Edits to a minibinder against a STAS/SEC14 domain-containing protein

The target was a STAS/SEC14 domain-containing protein from a Rhodospirillaceae bacterium.

Target sequence: MIEILPESQDNLVFLRAVAKLTDAEYQKLIPELESLLEKHGTARIYCDITEMEGWELAAAWDDFAFGVKHWNDFTKLALLGNQRWEELSVKIGDKLTKADVRYFPEEEKEAALAWISAA

Starting binder sequence: SRFLPYLYALWALGYLMGNLGPSPHSERARRVADAAIDAVEDILDNSDDEEAMERAAFILSQAVSEIRRILREEEEEQQ

Co-folded model of the target and the binder:
Amino acid sequence: MIEILPESQDNLVFLRAVAKLTDAEYQKLIPELESLLEKHGTARIYCDITEMEGWELAAAWDDFAFGVKHWNDFTKLALLGNQRWEELSVKIGDKLTKADVRYFPEEEKEAALAWISAA
Amino acid sequence: SRFLPYLYALWALGYLMGNLGPSPHSERARRVADAAIDAVEDILDNSDDEEAMERAAFILSQAVSEIRRILREEEEEQQ
Repeated sequence: MIEILPESQDNLVFLRAVAKLTDAEYQKLIPELESLLEKHGTARIYCDITEMEGWELAAAWDDFAFGVKHWNDFTKLALLGNQRWEELSVKIGDKLTKADVRYFPEEEKEAALAWISAA
Repeated sequence: SRFLPYLYALWALGYLMGNLGPSPHSERARRVADAAIDAVEDILDNSDDEEAMERAAFILSQAVSEIRRILREEEEEQQ
């Protein structure tokens, strides 16, 4: 499951992933995110994947395709996670994009929230 | 794009790692990934020019290939 949390407002979006992510969920999520980007031009994203346990191939591909399509449409991205591959992905993403992309370990959730909330 | 092989390798690694479980094959895959991550971090801590990015992409691609082989072994053993 992946969902937009109720704390989201304007172009600041809070996402949470739990258990297995399906493509059907991504197909619902993407139009909402694209509508927000069309309205505001850019977005800030907080994504909590600490409870993620897997994903369908189509979901993983759609996530990747969305990121490539909107490569320059984000200003800040915070990834809350608990695995080394996630941290490496963030480090590389930060080097390759204009966005400020940061990894926060699970125990630093409050720091992640503070950072993403600061414009 | 000259970054596409790098992004593809990273995507493939993330897909495989995100689907690992608690099995012995998954633990072997994690160790392969850990070694690749160590090597890539060392490269990127010292340089981020095009050659460094190409070396990092190659290491990640090799890790992806080995992890896929490990997981294929697991599938075959379960049949």

All structures and binding outcomes below were computed, and none was measured.

1. The first round combined W11V and D38W. Binder Trp11 had packed against target Leu57, Ala60, Trp61 and Phe64 and hydrogen-bonded to the Ala60 backbone, while binder Asp38 had formed a salt bridge with target Arg84. The pair was predicted to weaken binding greatly, and the starting design remained the incumbent. No reliable complex emerged. Losing either the large ring or the charge could have been responsible.

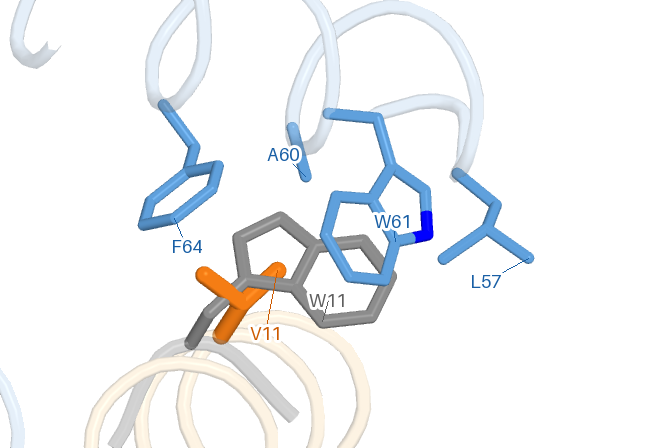
W11V with target Leu57, Ala60, Trp61 and Phe64, showing the old side chain in gray, the new one in orange and target residues in blue. Each close-up shows one of several predicted models, with close polar atoms joined by dashes; the description keeps to bonds found in a majority of the models.

2. L60F changed a residue of binder helix 3 that had only grazed target Leu88 and Ile92. The variant was expected to bind less tightly than the incumbent and was dropped. Phe60 packed against Ile92, but the binder's Leu7 left target Phe64 and its Asp34 lost a salt bridge to target Arg84. The larger ring may have disturbed how the helices sat.

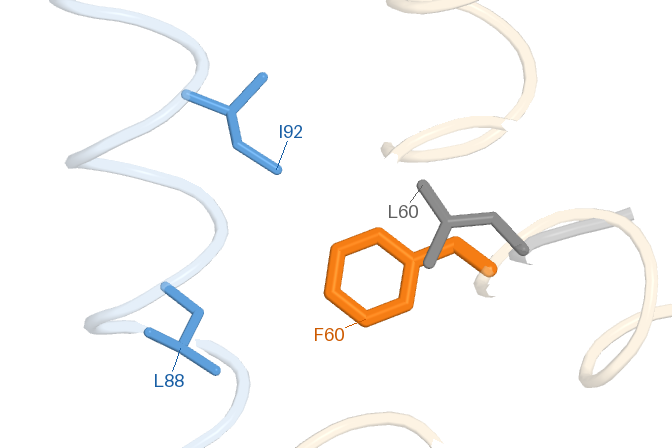
L60F with target Leu88 and Ile92.

3. L10I and G18A both lay in binder helix 1. Leu10 had touched target Ser89 and Ile92, and Gly18 had made a backbone hydrogen bond with target Gly54. With these edits, the modelled binder held the target more firmly and became the incumbent. Ile10 added target Leu88 to its contacts, while Ala18 traded the hydrogen bond for packing on target Trp85. Better nonpolar packing or alanine's helix preference may have helped, but neither edit was tested alone.

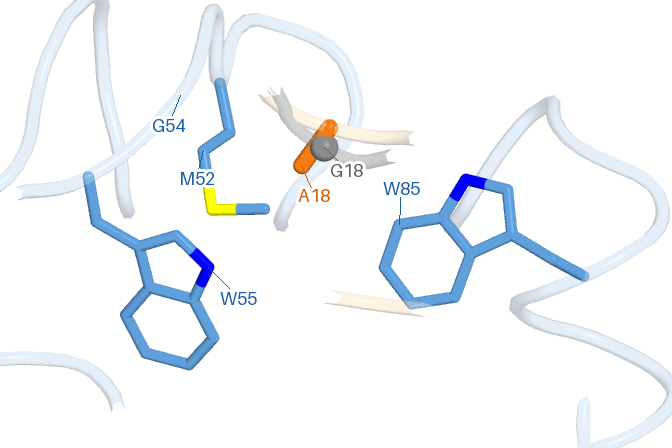
G18A with target Met52, Gly54, Trp55 and Trp85.

4. W11Y replaced the binder tryptophan that lay against target Leu57, Ala60, Trp61 and Phe64. The prediction was stronger binding, and the edit was kept. Tyr11 retained Phe64, exchanged the others for target Trp55 and Asp63, and hydrogen-bonded to Asp63. Binder Leu4 gained target Val68, although binder Leu7 and Ile10 left target Leu96 and Leu88, respectively. Tyrosine probably suited this site by pairing an aromatic face with a hydroxyl for the carboxylate.

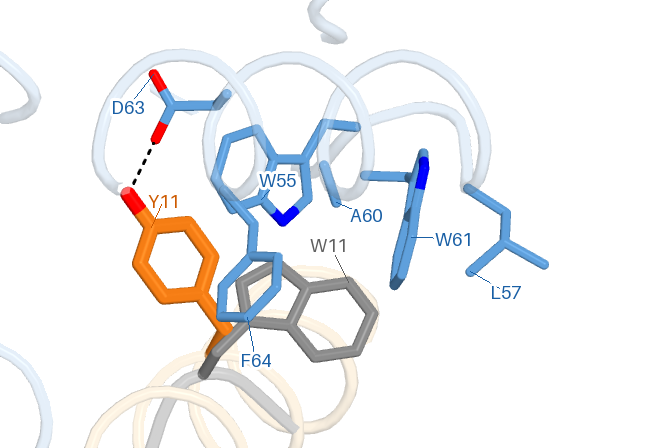
W11Y with target Trp55, Leu57, Ala60, Trp61, Asp63 and Phe64.

5. F3R altered the start of binder helix 1, where Phe3 had rested on target Leu96. This variant was expected to bind less tightly than the incumbent and was set aside. Arg3 still touched Leu96, so the contacts alone did not explain the decline. A flexible, charged side chain may have covered leucine less well than a ring.

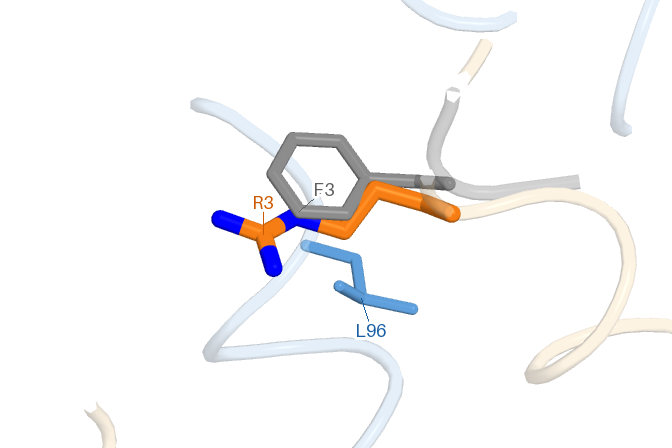
F3R with target Leu96.

6. M53F changed a methionine in binder helix 3 that had packed against target Lys95 and Leu96. With this edit, the modelled binder gripped less firmly, and the incumbent stayed. Phe53 lay against target Lys91, Ile92 and Lys95. Binder Tyr6, Leu7 and Ile10 gained contacts, while binder Leu4 lost target Val68. The rigid ring possibly fitted less comfortably than pliable methionine, despite the added contacts.

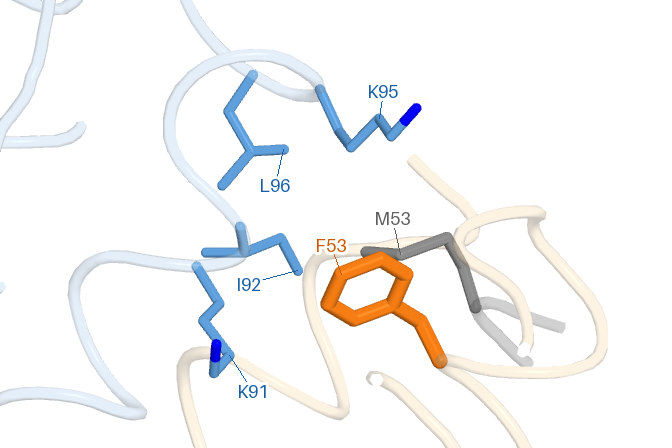
M53F with target Lys91, Ile92, Lys95 and Leu96.

7. F3R and M53F were then combined, replacing binder residues that had both touched target Leu96, with Met53 also on target Lys95. Together they were predicted to weaken binding greatly and were rejected. Both new side chains kept the old partners. The contacts offered no explanation, though the individual penalties may have accumulated.

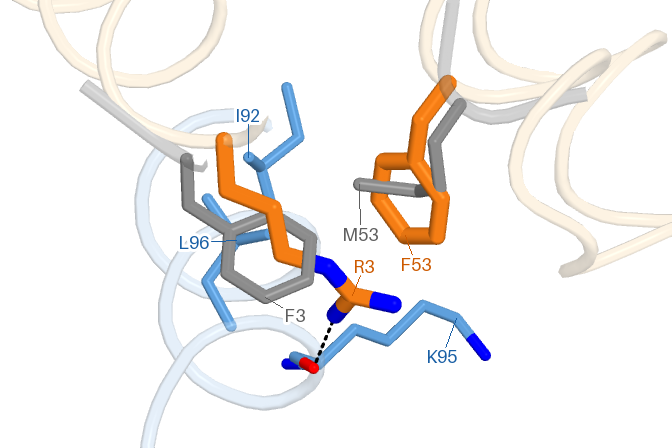
M53F and F3R with target Ile92, Lys95 and Leu96.

8. R2A and S47G changed binder loop residues without steady target contacts, and M53F again replaced the methionine on target Lys95 and Leu96. The variant was expected to bind far less tightly than the incumbent and was discarded. Ala2 and Gly47 stayed clear of the target, while Phe53 met target Lys91, Ile92 and Lys95. Binder Phe3 and Tyr6 found new partners, but contacts were lost from binder Leu4, Tyr6 and Ile10, the last with target Ile92. This rearrangement may have been costly, though no single edit could be blamed.

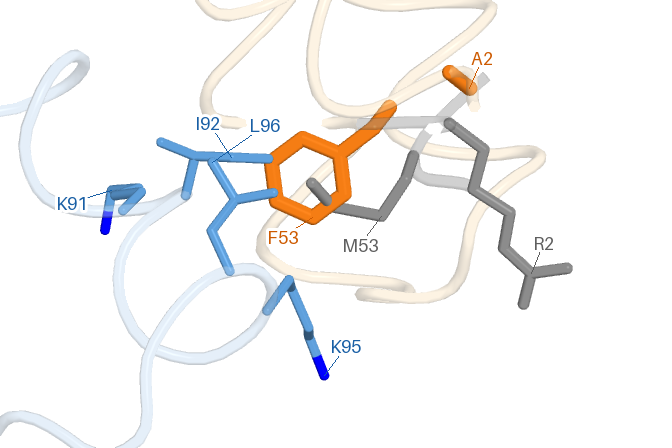
M53F and R2A with target Lys91, Ile92, Lys95 and Leu96.

9. Y6L, G21P and S26G came together. Binder Tyr6 had touched target Leu96, whereas Gly21 in a loop and Ser26 in helix 2 had no steady target partner. With these edits, the modelled binder held on more firmly and became the incumbent. Leu6 packed on target Ile92, and Pro21 and Gly26 stayed off the interface. Binder Ile10 regained target Leu88, and binder Leu44 gained a backbone hydrogen bond to target Lys95, which binder Asp48 no longer packed against. A snugger aliphatic fit or a stiffer loop might have contributed, but the effects were not separated.

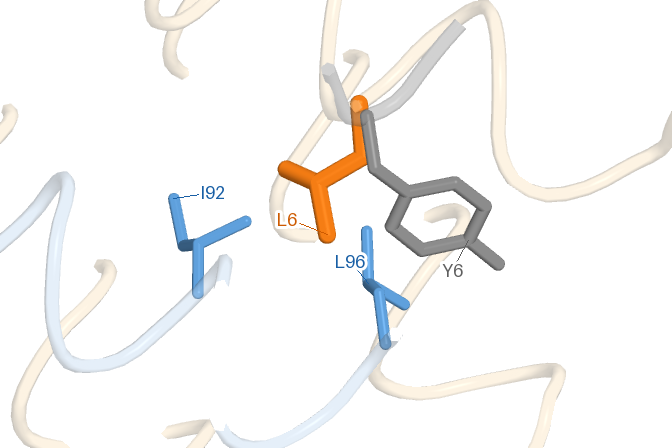
Y6L with target Ile92 and Leu96.

10. F3R was applied to the new incumbent, whose Phe3 touched both target Trp71 and Leu96. Binding was predicted to weaken greatly, and the edit was rejected. Arg3 kept only Leu96, suggesting that the ring's contact with Trp71 had been valuable.

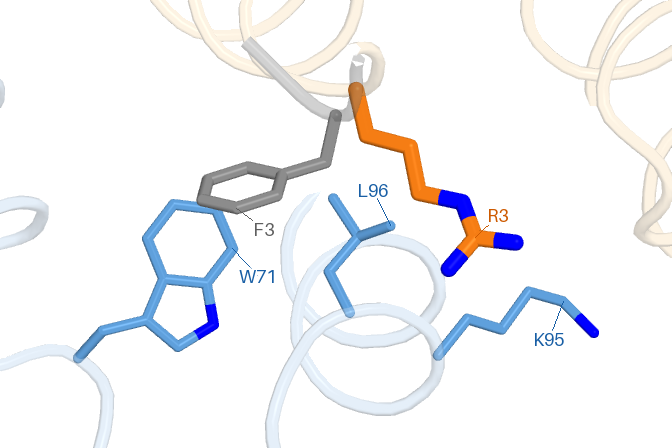
F3R with target Trp71, Lys95 and Leu96.

11. D34P replaced an aspartate in binder helix 2 that had formed a salt bridge with target Arg84. The variant was expected to bind far less tightly than the incumbent and was dropped. Pro34 had no steady target contact. Binder Tyr11 left target Trp55 and binder Tyr15 left target Ala60, and gains elsewhere, including a salt bridge from binder Glu41 to target Lys91, did not compensate. Besides removing the charge, proline probably strained the helix.

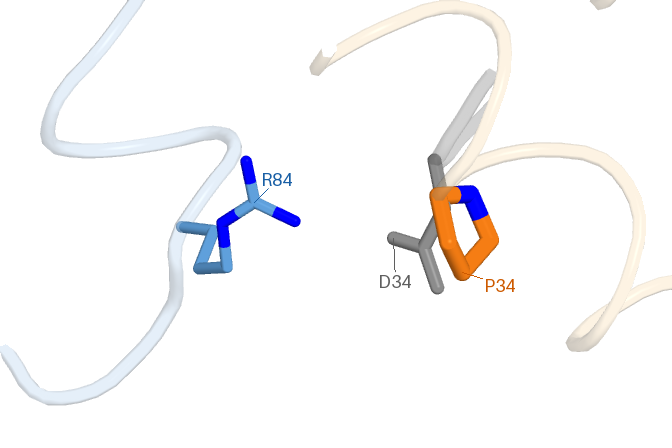
D34P with target Arg84.

12. A18I and L44Q were paired. Binder Ala18 by then rested on target Trp55, and binder Leu44 had packed on target Lys95 and hydrogen-bonded to it through the backbone. With this pair, the modelled hold was far weaker, and the incumbent stayed. The binder's position could not be predicted with confidence. Isoleucine may have crowded a small space, or glutamine may have been too polar for the lysine's hydrocarbon stem.

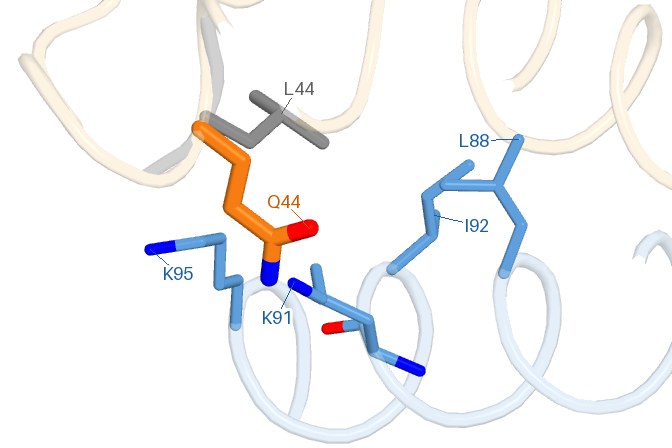
L44Q with target Leu88, Lys91, Ile92 and Lys95, the variant laid onto the earlier design's pose.

13. I37E changed a residue of binder helix 2 that had nestled against target Arg84, Trp85 and Leu88. It was predicted to weaken binding greatly and was discarded. No dependable bound arrangement was found. Despite the nearby arginine, burying a carboxylate against tryptophan and leucine was probably too costly.

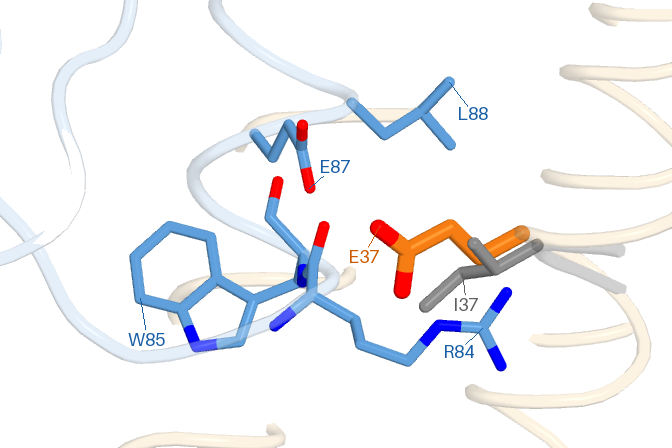
I37E with target Arg84, Trp85, Glu87 and Leu88, the variant laid onto the earlier design's pose.

14. N19W replaced an asparagine in binder helix 1 that had hydrogen-bonded to the backbone of target Trp55. The variant was expected to bind less tightly than the incumbent and was not kept. Trp19 found no steady partner, and binder Tyr15 lost target Ala60. The small amide apparently supplied an anchor that bulk could not replace.

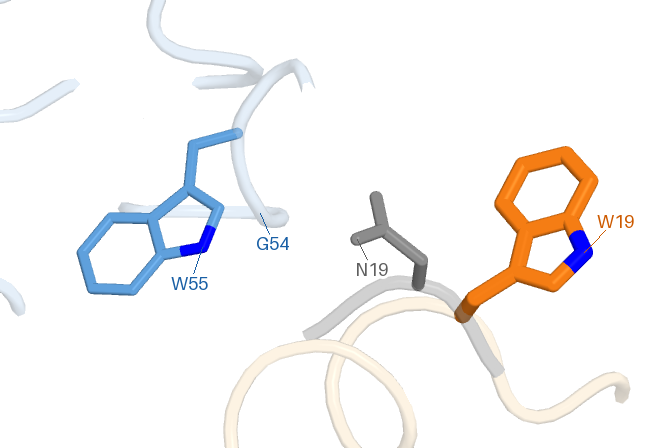
N19W with target Gly54 and Trp55.

15. L7I, R30W and D34T were made together. Binder Leu7 had packed on target Phe64 and Trp71, Arg30 had brushed target Gln83, and Asp34 had paired with target Arg84. With these edits, the modelled binder held far less firmly, and the incumbent stayed. The binder shifted, with Ile7 on target Leu96 and neither Trp30 nor Thr34 in steady contact. Binder Tyr15 and Asn19 lost target Ala60 and Trp55, respectively. Lost aromatic packing and the missing salt bridge were both plausible causes.

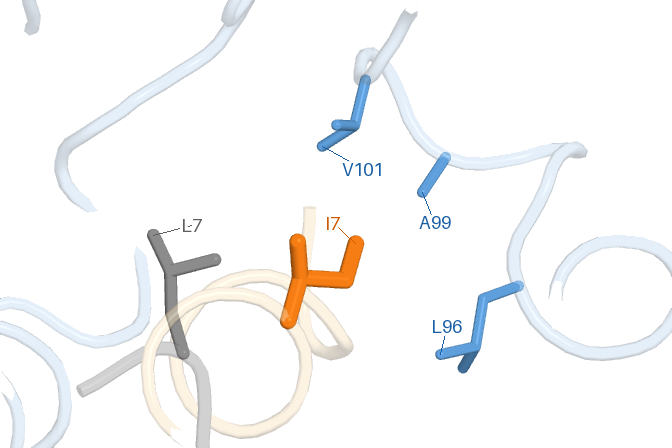
L7I with target Leu96, Ala99 and Val101, the old binder laid onto the new pose.

16. F3R was combined with I59V and S61N. Binder Phe3 had touched target Trp71 and Leu96, while Ile59 and Ser61 in helix 3 had no steady target contacts. Predicted binding was about unchanged, and the incumbent was retained. Arg3 kept both partners this time, and Val59 and Asn61 stayed off the interface. Binder Glu41 also no longer sat near the like-charged target Glu87. These features may have offset the usual cost of arginine.

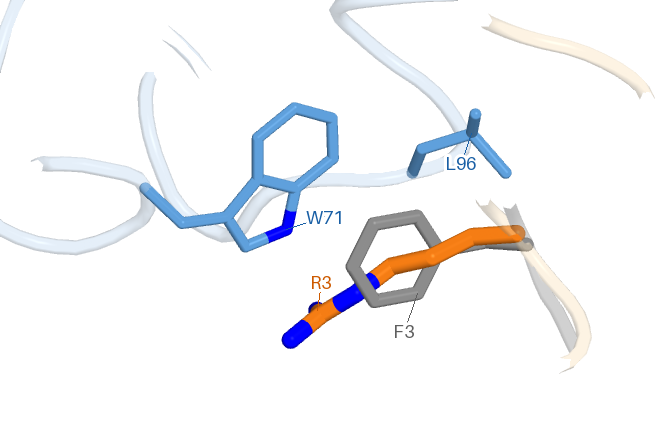
F3R with target Trp71 and Leu96.

17. M17L changed a methionine in binder helix 1 that had packed on target Trp85. The variant was expected to bind less tightly than the incumbent and was rejected. Leu17 still touched Trp85, but binder Tyr15 lost target Ala60 and binder Asn19 lost its hydrogen bond to target Trp55. The branched side chain may have nudged this end of the helix.

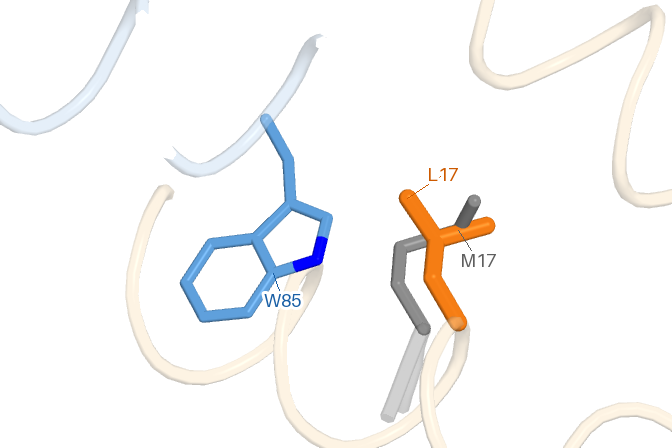
M17L with target Trp85.

The best design came from round 9 and carried Y6L, L10I, W11Y, G18A, G21P and S26G. Its interface was modelled with confidence, and it was predicted to bind far better than the starting design.

Final binder sequence: SRFLPLLYAIYALGYLMANLPPSPHGERARRVADAAIDAVEDILDNSDDEEAMERAAFILSQAVSEIRRILREEEEEQQ

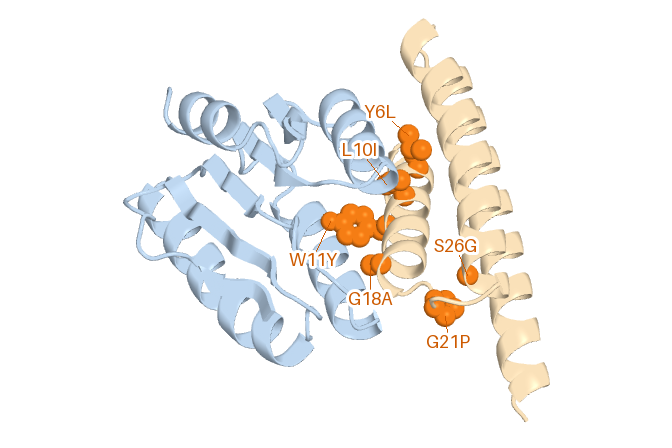
The final complex, with the target in pale blue, the binder in pale orange and side chains that differ from the start as orange spheres.

The predictions favored a largely nonpolar face on binder helix 1. It placed Phe3 and Leu7 against target Trp71 and, respectively, Leu96 and Phe64, with aliphatic Leu6 and Ile10 against target Ile92. Binder position 11 did best with tyrosine, which packed on target Trp55 and Phe64 and hydrogen-bonded to target Asp63. Around target Trp55 and Trp85, the preferred binder residues were Tyr15, flexible Met17, small Ala18 and hydrogen-bonding Asn19.

On helix 2, the favored design set nonpolar Ile37 and Val40 against target Leu88, and Leu44 against target Lys95. Acidic binder residues bordered this patch: Asp34, Asp38 and Glu41 paired with target Arg84, Asp45 with target Lys91, and loop residue Asp48 with target Lys95. Several of these preferences rested on combined edits or modelled contacts alone.

The predictions argued against a charge at binder position 37, proline at 34, leucine at 17, tryptophan at 19, phenylalanine at 53 or 60 and, in most settings, arginine at 3.